# Recognition of an IrrE-like domain by a nanobody

Target, an IrrE N-terminal-like domain-containing protein from Microbacteriaceae: MGSYEPEAHLDALGVQLVEYPLRASNGLYVDDVRTVLVRPRLKKIHRRSVLAHEAAHAEARHRDVGLLLPKLEHFADLTAARRLIDAELLDDLRKWRHDPAEWCVELAVTPHLLRVYLAAS

Starting nanobody: QVQLQESGGGLVQPGGSLRLSCAASGSTISGKAVGWYRQAPGKQREPVAISLTETRALYAEPVKGRFTISRDNAQNKVYLQMNSLKPEDTAVYYCWLPGGRFRDLSWGQGTQVTVSS

The site centres on the target's Gln16 to Glu19 strand and the loop carrying Tyr20 and Arg23. Nearby lie a nonpolar patch around Val30 and Leu37 and a helix presenting Glu7, Leu10 and Asp11. The nanobody's CDR2 faces Tyr20 and the patch, while CDR3 meets the strand and helix. Numbering is sequential along each chain.

All structures and effects on binding described here are computed predictions, and none has been measured. Each variant is made from, and compared with, the current lead, initially the starting nanobody.

## CDR2 and the surface around target Tyr20

The first variant pairs L52Y with R103L. Binder Leu52 rests against target Val30 and Leu37, while binder Arg103 forms a salt bridge with target Glu7 and touches Leu17. The takeaway is that predicted binding deteriorates sharply. No reliable binding pose emerges; crowding at position 52 and loss of the charge pair are both plausible causes.

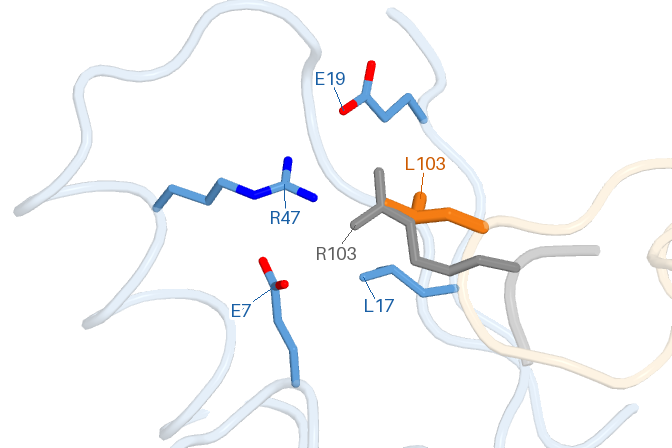
R103L beside target Glu7, Leu17, Glu19 and Arg47, with the old side chain gray, the new one orange and target residues blue. These views use one predicted model apiece and draw its polar contacts as dashes; the text goes by what most predictions agree on, which may be fewer bonds.

T53E and L58M change binder residues that touch target Asp32 and Tyr20, respectively. The effect is a looser predicted hold on the target. The nanobody's placement becomes uncertain, perhaps because the new glutamate is repelled by Asp32.

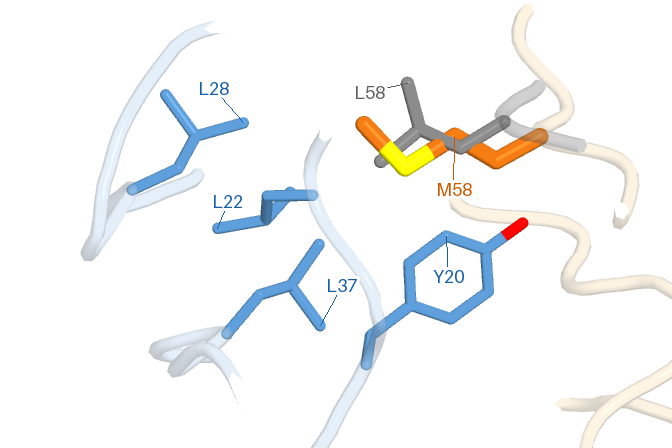
L58M with target Tyr20, Leu22, Leu28 and Leu37.

G31P, K32Y and L52W alter two CDR1 residues that graze target Val33, along with the leucine on the nonpolar patch. Computed affinity turns out much lower, and no dependable pose is found. Tryptophan may be too bulky here, although proline could also distort CDR1.

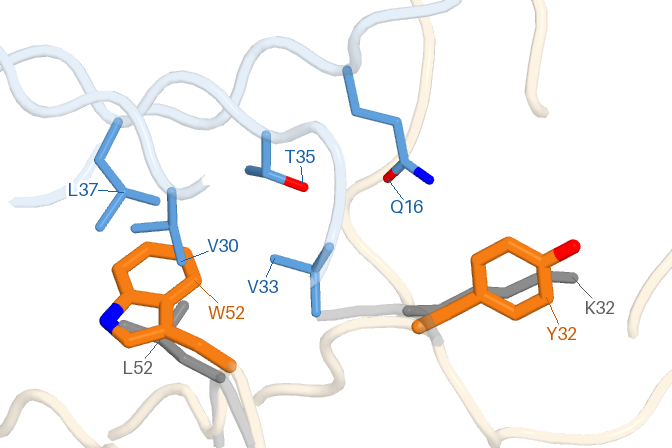
L52W and K32Y laid onto the earlier design's pose, near target Val30, Val33, Thr35 and Leu37.

I50V and L58K replace two binder side chains that lie against target Tyr20. The substitutions greatly reduce expected affinity. The arrangement of the complex is unresolved, but shortening one side chain and charging the other could erode the nonpolar cover over the ring.

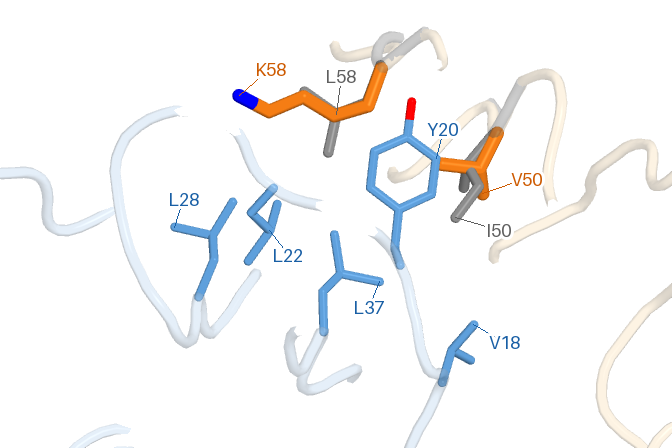
L58K and I50V laid onto the earlier design's pose, near target Val18, Tyr20, Leu28 and Leu37.

## CDR1 and target Val33

T28S and A33V are next made in the starting nanobody, where Thr28 has no consistent partner and Ala33 only brushes target Val33 and Thr35. Under these mutations, predicted affinity moves strongly upward, and the variant becomes the current lead. Binder Val33 now nestles against both target residues. Elsewhere, binder Arg103 gains a salt bridge with target Glu19 and a hydrogen bond from its backbone to Gln16. Valine plausibly fills a gap, although its effect cannot be separated from that of T28S.

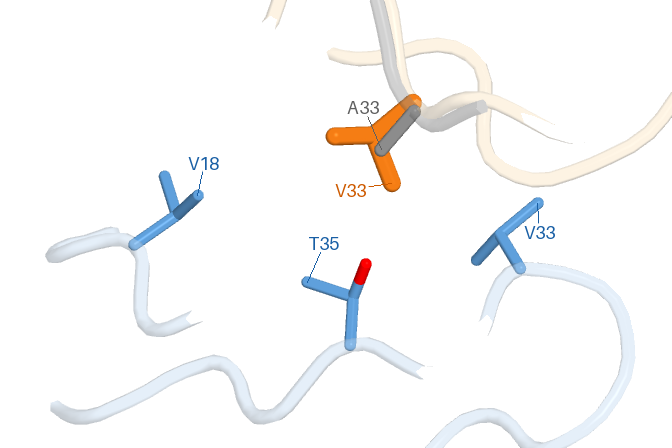
A33V with target Val18, Val33 and Thr35.

K32V and D104N remove charges from binder residues that lightly touch target Val33 and Gln16, respectively. Here modelled binding deteriorates markedly. Binder Val32 keeps its faint contact, Asn104 has no steady one, and Arg103 loses both newly gained interactions. These peripheral residues may therefore help position CDR3.

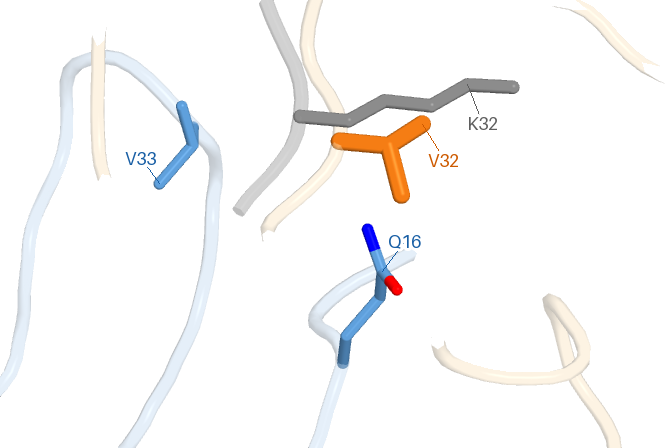
K32V with target Gln16 and Val33.

## CDR2 and CDR3 along the target strand

L52K, L58A and R103P reach across the interface. Binder Leu52 covers target Val30 and Leu37, Leu58 meets Tyr20, and Arg103 engages Glu7, Gln16, Leu17 and Glu19, though close to the target's like-charged Arg47. The predicted hold is far looser, with no trustworthy pose. Each mutation could contribute: lysine brings charge to a nonpolar patch, alanine offers little packing, and proline can form no salt bridge.

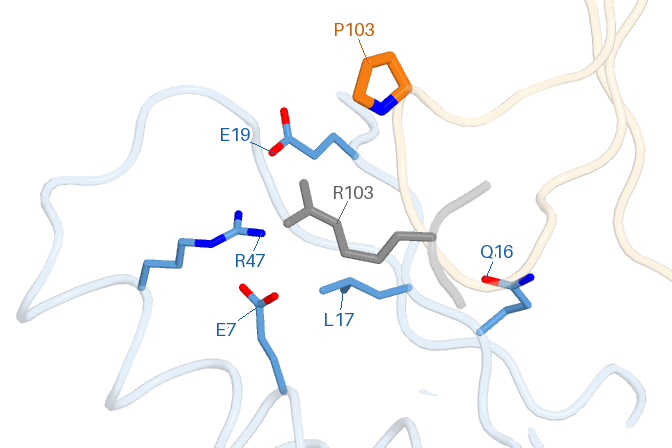
R103P laid onto the earlier design's pose, with target Glu7, Gln16, Leu17, Glu19 and Arg47.

The next variant carries S30R, Y59P and D104E. Binder Ser30 has no regular partner, the Tyr59 backbone hydrogen-bonds to target Tyr20, and Asp104 skims target Gln16. Predicted affinity turns out higher, and all three mutations join the current lead. The contacts do not explain the gain: Arg30 finds no stable partner, Pro59 and Glu104 touch only faintly, and binder Leu58 stops packing against target Tyr20.

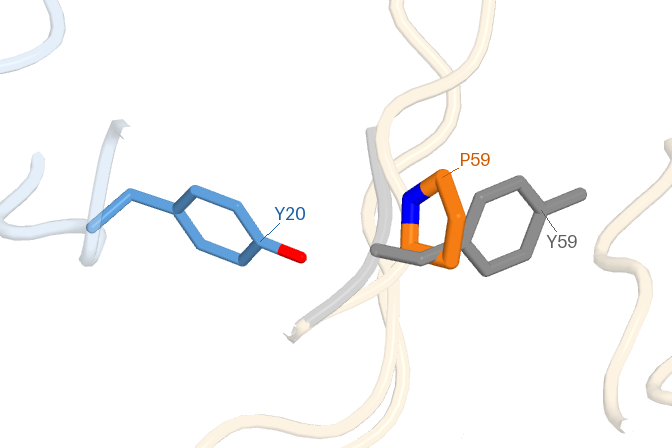
Y59P beside target Tyr20.

## CDR3 against the target helix

F102I and E104G replace the binder ring that lies against target Glu7, Leu10, Asp11 and Leu17, and the glutamate that grazes Gln16. The substitutions reduce computed affinity. Neither new residue holds a contact, and the backbones of binder Arg101 and Arg103 lose their hydrogen bonds to target Gln16. CDR3 appears to loosen, possibly because glycine adds flexibility.

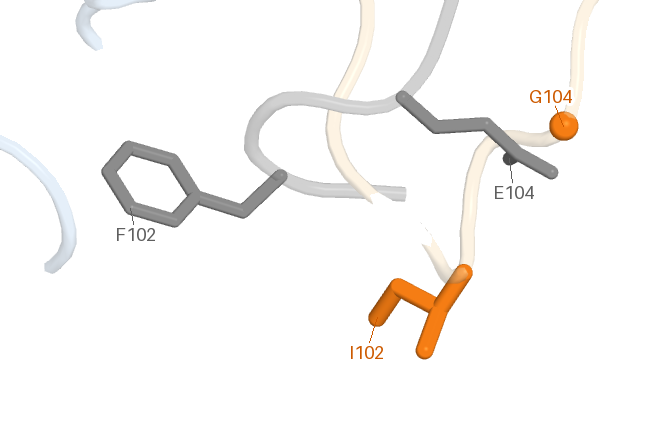
F102I and E104G, with the old binder laid onto the new pose and no target residue close enough to draw.

P98L, F102H and R103L alter binder Pro98, which rests on target Gln16, together with the helix-facing ring and the arginine that bridges Glu7 and Glu19. Expected affinity moves steeply downward. The nanobody cannot be placed with confidence, plausibly because loop shape, nonpolar packing and charge pairing are all disturbed.

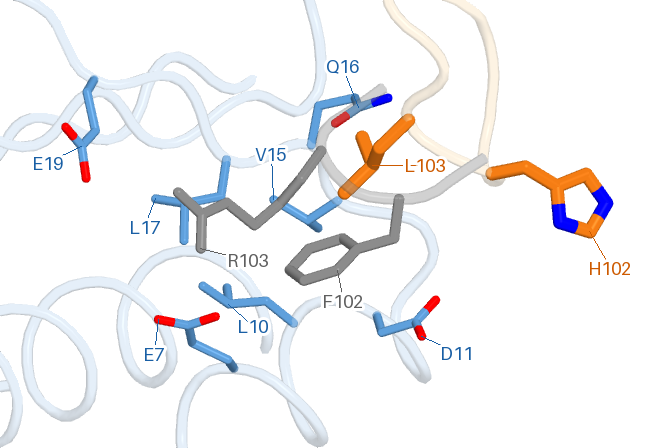
R103L and F102H laid onto the earlier design's pose, near target Glu7, Leu10, Asp11, Leu17 and Glu19.

P59F and F102S exchange a binder proline at the edge of target Tyr20 and the ring seated between helix and strand. The takeaway is a large deterioration in predicted binding. Binder Phe59 restores a backbone hydrogen bond to Tyr20, but Ser102 merely skims the target, and CDR3 loses its bonds to Gln16 and its salt bridge with Glu19. Serine is probably too small and polar for this seat.

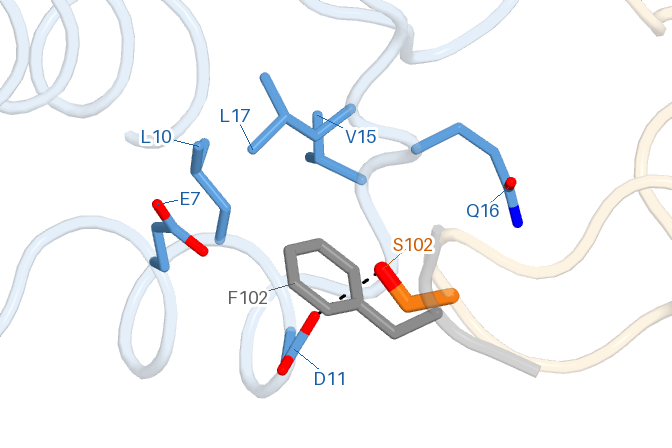
F102S with target Glu7, Leu10, Asp11, Gln16 and Leu17.

L58E, F102L and R103S change binder Leu58, whose backbone bonds to target Tyr20, along with the same CDR3 ring and bridging arginine. The result is a looser modelled hold. Binder Glu58 retains the backbone bond, while Leu102 reaches only target Glu7 and Leu17. Ser103 makes a backbone-to-backbone hydrogen bond with target Leu17, which may be poor compensation for the lost salt bridges and packing.

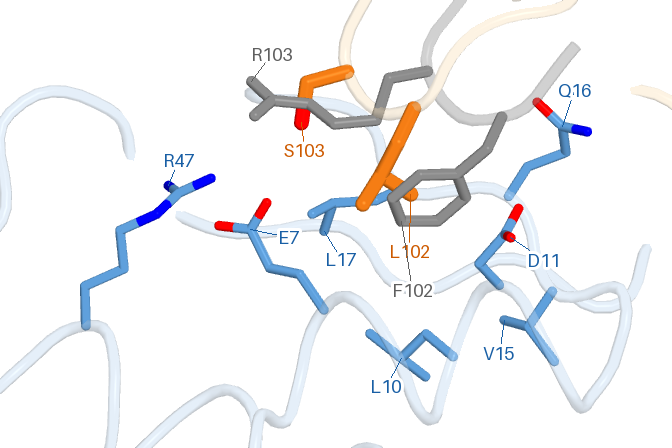
F102L and R103S with target Glu7, Leu10, Asp11, Leu17 and Arg47.

V33A and F102I trim the binder valine lying against target Val33 and Thr35 and replace the ring on the helix. Predicted affinity turns out about the same, and the current lead stays. Binder Ala33 makes only light contact, but Ile102 reaches all of phenylalanine's partners, adds target Gln16 and forms a backbone-to-backbone bond with Leu17. An aromatic ring thus seems dispensable in this setting, though opposing effects of the two mutations could be cancelling.

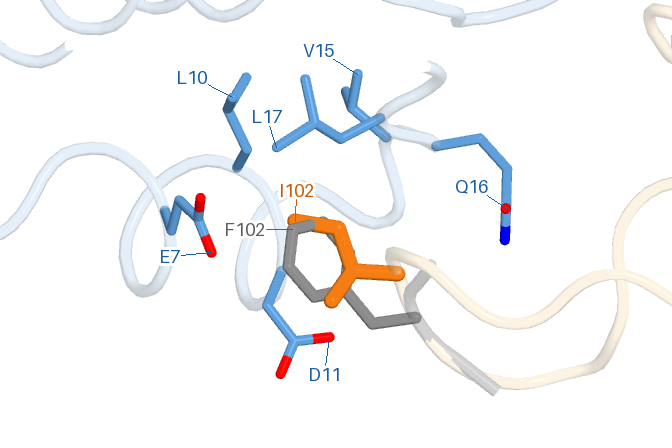
F102I with target Glu7, Leu10, Asp11, Gln16 and Leu17.

## From the target's Tyr20 loop to Gln16

L52I and L58E both fall in CDR2. In the current lead, Leu52 touches target Val30 alone, and Leu58 bonds through its backbone to target Tyr20. The substitutions enhance predicted affinity, and both are carried forward. Binder Ile52 reaches target Leu37 as well as Val30, although Thr53 leaves target Asp32. Glu58 keeps the backbone bond, lies against target Tyr20 and Arg23, and hydrogen-bonds to the Arg23 backbone. Isoleucine's branching may fit the patch better, while glutamate offers both a nonpolar stem and a hydrogen-bond acceptor. Neither mutation is tested alone.

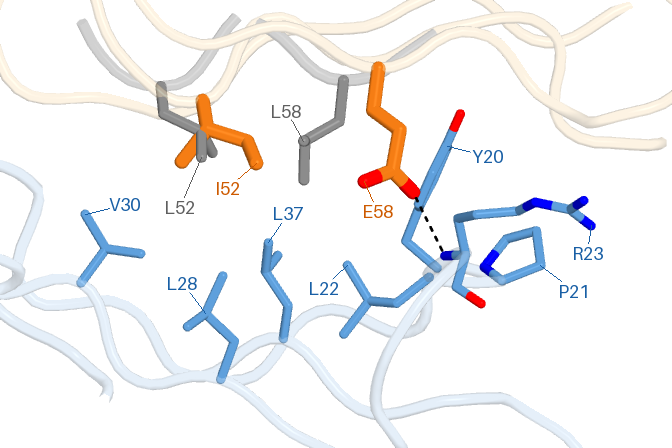
L58E and L52I with target Tyr20, Arg23, Val30 and Leu37.

E58F, F102I and E104D replace the binder glutamate on target Tyr20 and Arg23, the ring on the helix, and the glutamate near Gln16. Under these mutations, computed affinity moves far downward. Binder Phe58 meets target Tyr20 and Leu28 but gives up Arg23, and Ile102 misses target Glu7. Binder Ile50 and Ile52 both lose target Leu37, suggesting a poorer fit across CDR2.

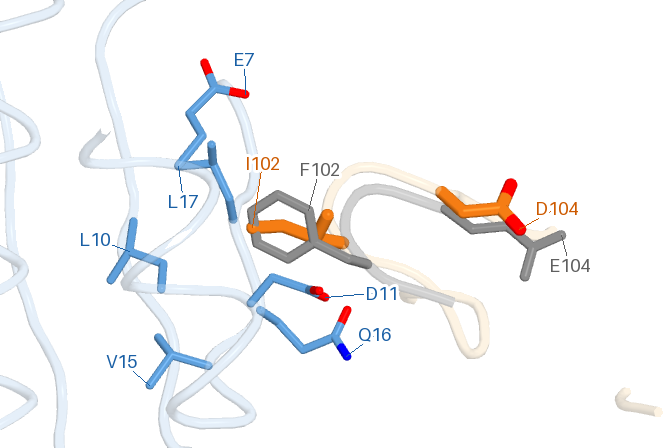
F102I and E104D with target Glu7, Leu10, Asp11, Gln16 and Leu17.

I50P and R101H alter binder Ile50, which spans target Tyr20 and Leu37, and Arg101, whose backbone bonds to target Gln16. Predicted binding deteriorates severely. His101 preserves that bond, whereas Pro50 keeps Tyr20 but loses Leu37. Reduced packing and backbone strain from proline are likely causes, although a cost from histidine cannot be excluded.

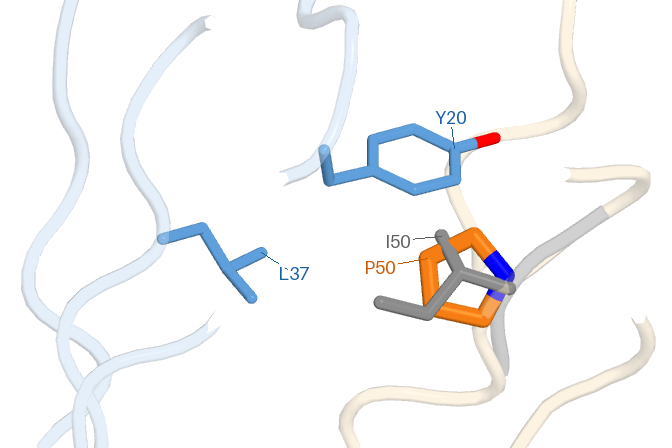
I50P with target Tyr20 and Leu37.

## The assembled interface

The best design overall carries T28S, S30R, A33V, L52I, L58E, Y59P and D104E. Its interface is modelled with confidence, and it is predicted to bind far better than the starting nanobody.

Final sequence: QVQLQESGGGLVQPGGSLRLSCAASGSSIRGKVVGWYRQAPGKQREPVAISITETRAEPAEPVKGRFTISRDNAQNKVYLQMNSLKPEDTAVYYCWLPGGRFRELSWGQGTQVTVSS

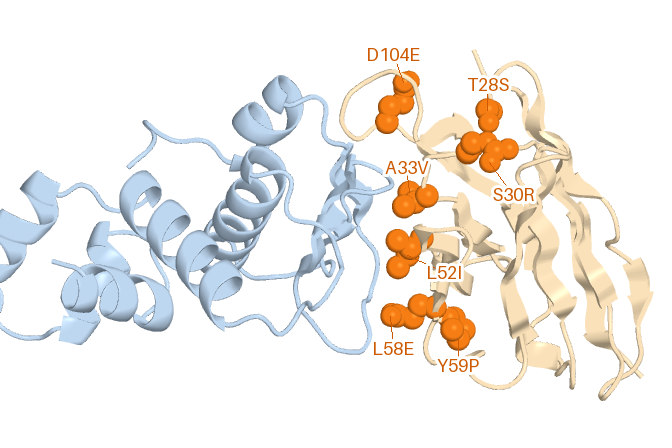
The whole final complex, with the target pale blue, the binder pale orange and side chains that differ from the start as orange spheres.

The predictions favor moderately sized, branched side chains on the target's nonpolar surface: binder Val33 against target Val33 and Thr35, Ile50 against Tyr20 and Leu37, and Ile52 against Val30 and Leu37. Alongside Ile52, they favor glutamate at binder position 58, where it can engage target Tyr20 and Arg23. Binder Pro47 on target Tyr20 and Pro21, Trp96 on Val18, and Arg56 paired with Asp64 also belong to the interface, but are never varied.

In CDR3, the predictions favor a substantial hydrophobic residue at position 102, with phenylalanine the most consistent and isoleucine tolerated in one setting. They also favor Arg103 paired with target Glu7 and Glu19, and a loop backbone able to hydrogen-bond to the target strand.

The disfavored variants include those with aromatic or charged residues at binder position 52, proline at 50, polar residues at 102, no arginine at 103, or no acidic residue at 104. Because every variant combines mutations, each of these preferences is an inference that may depend on the neighbouring residues.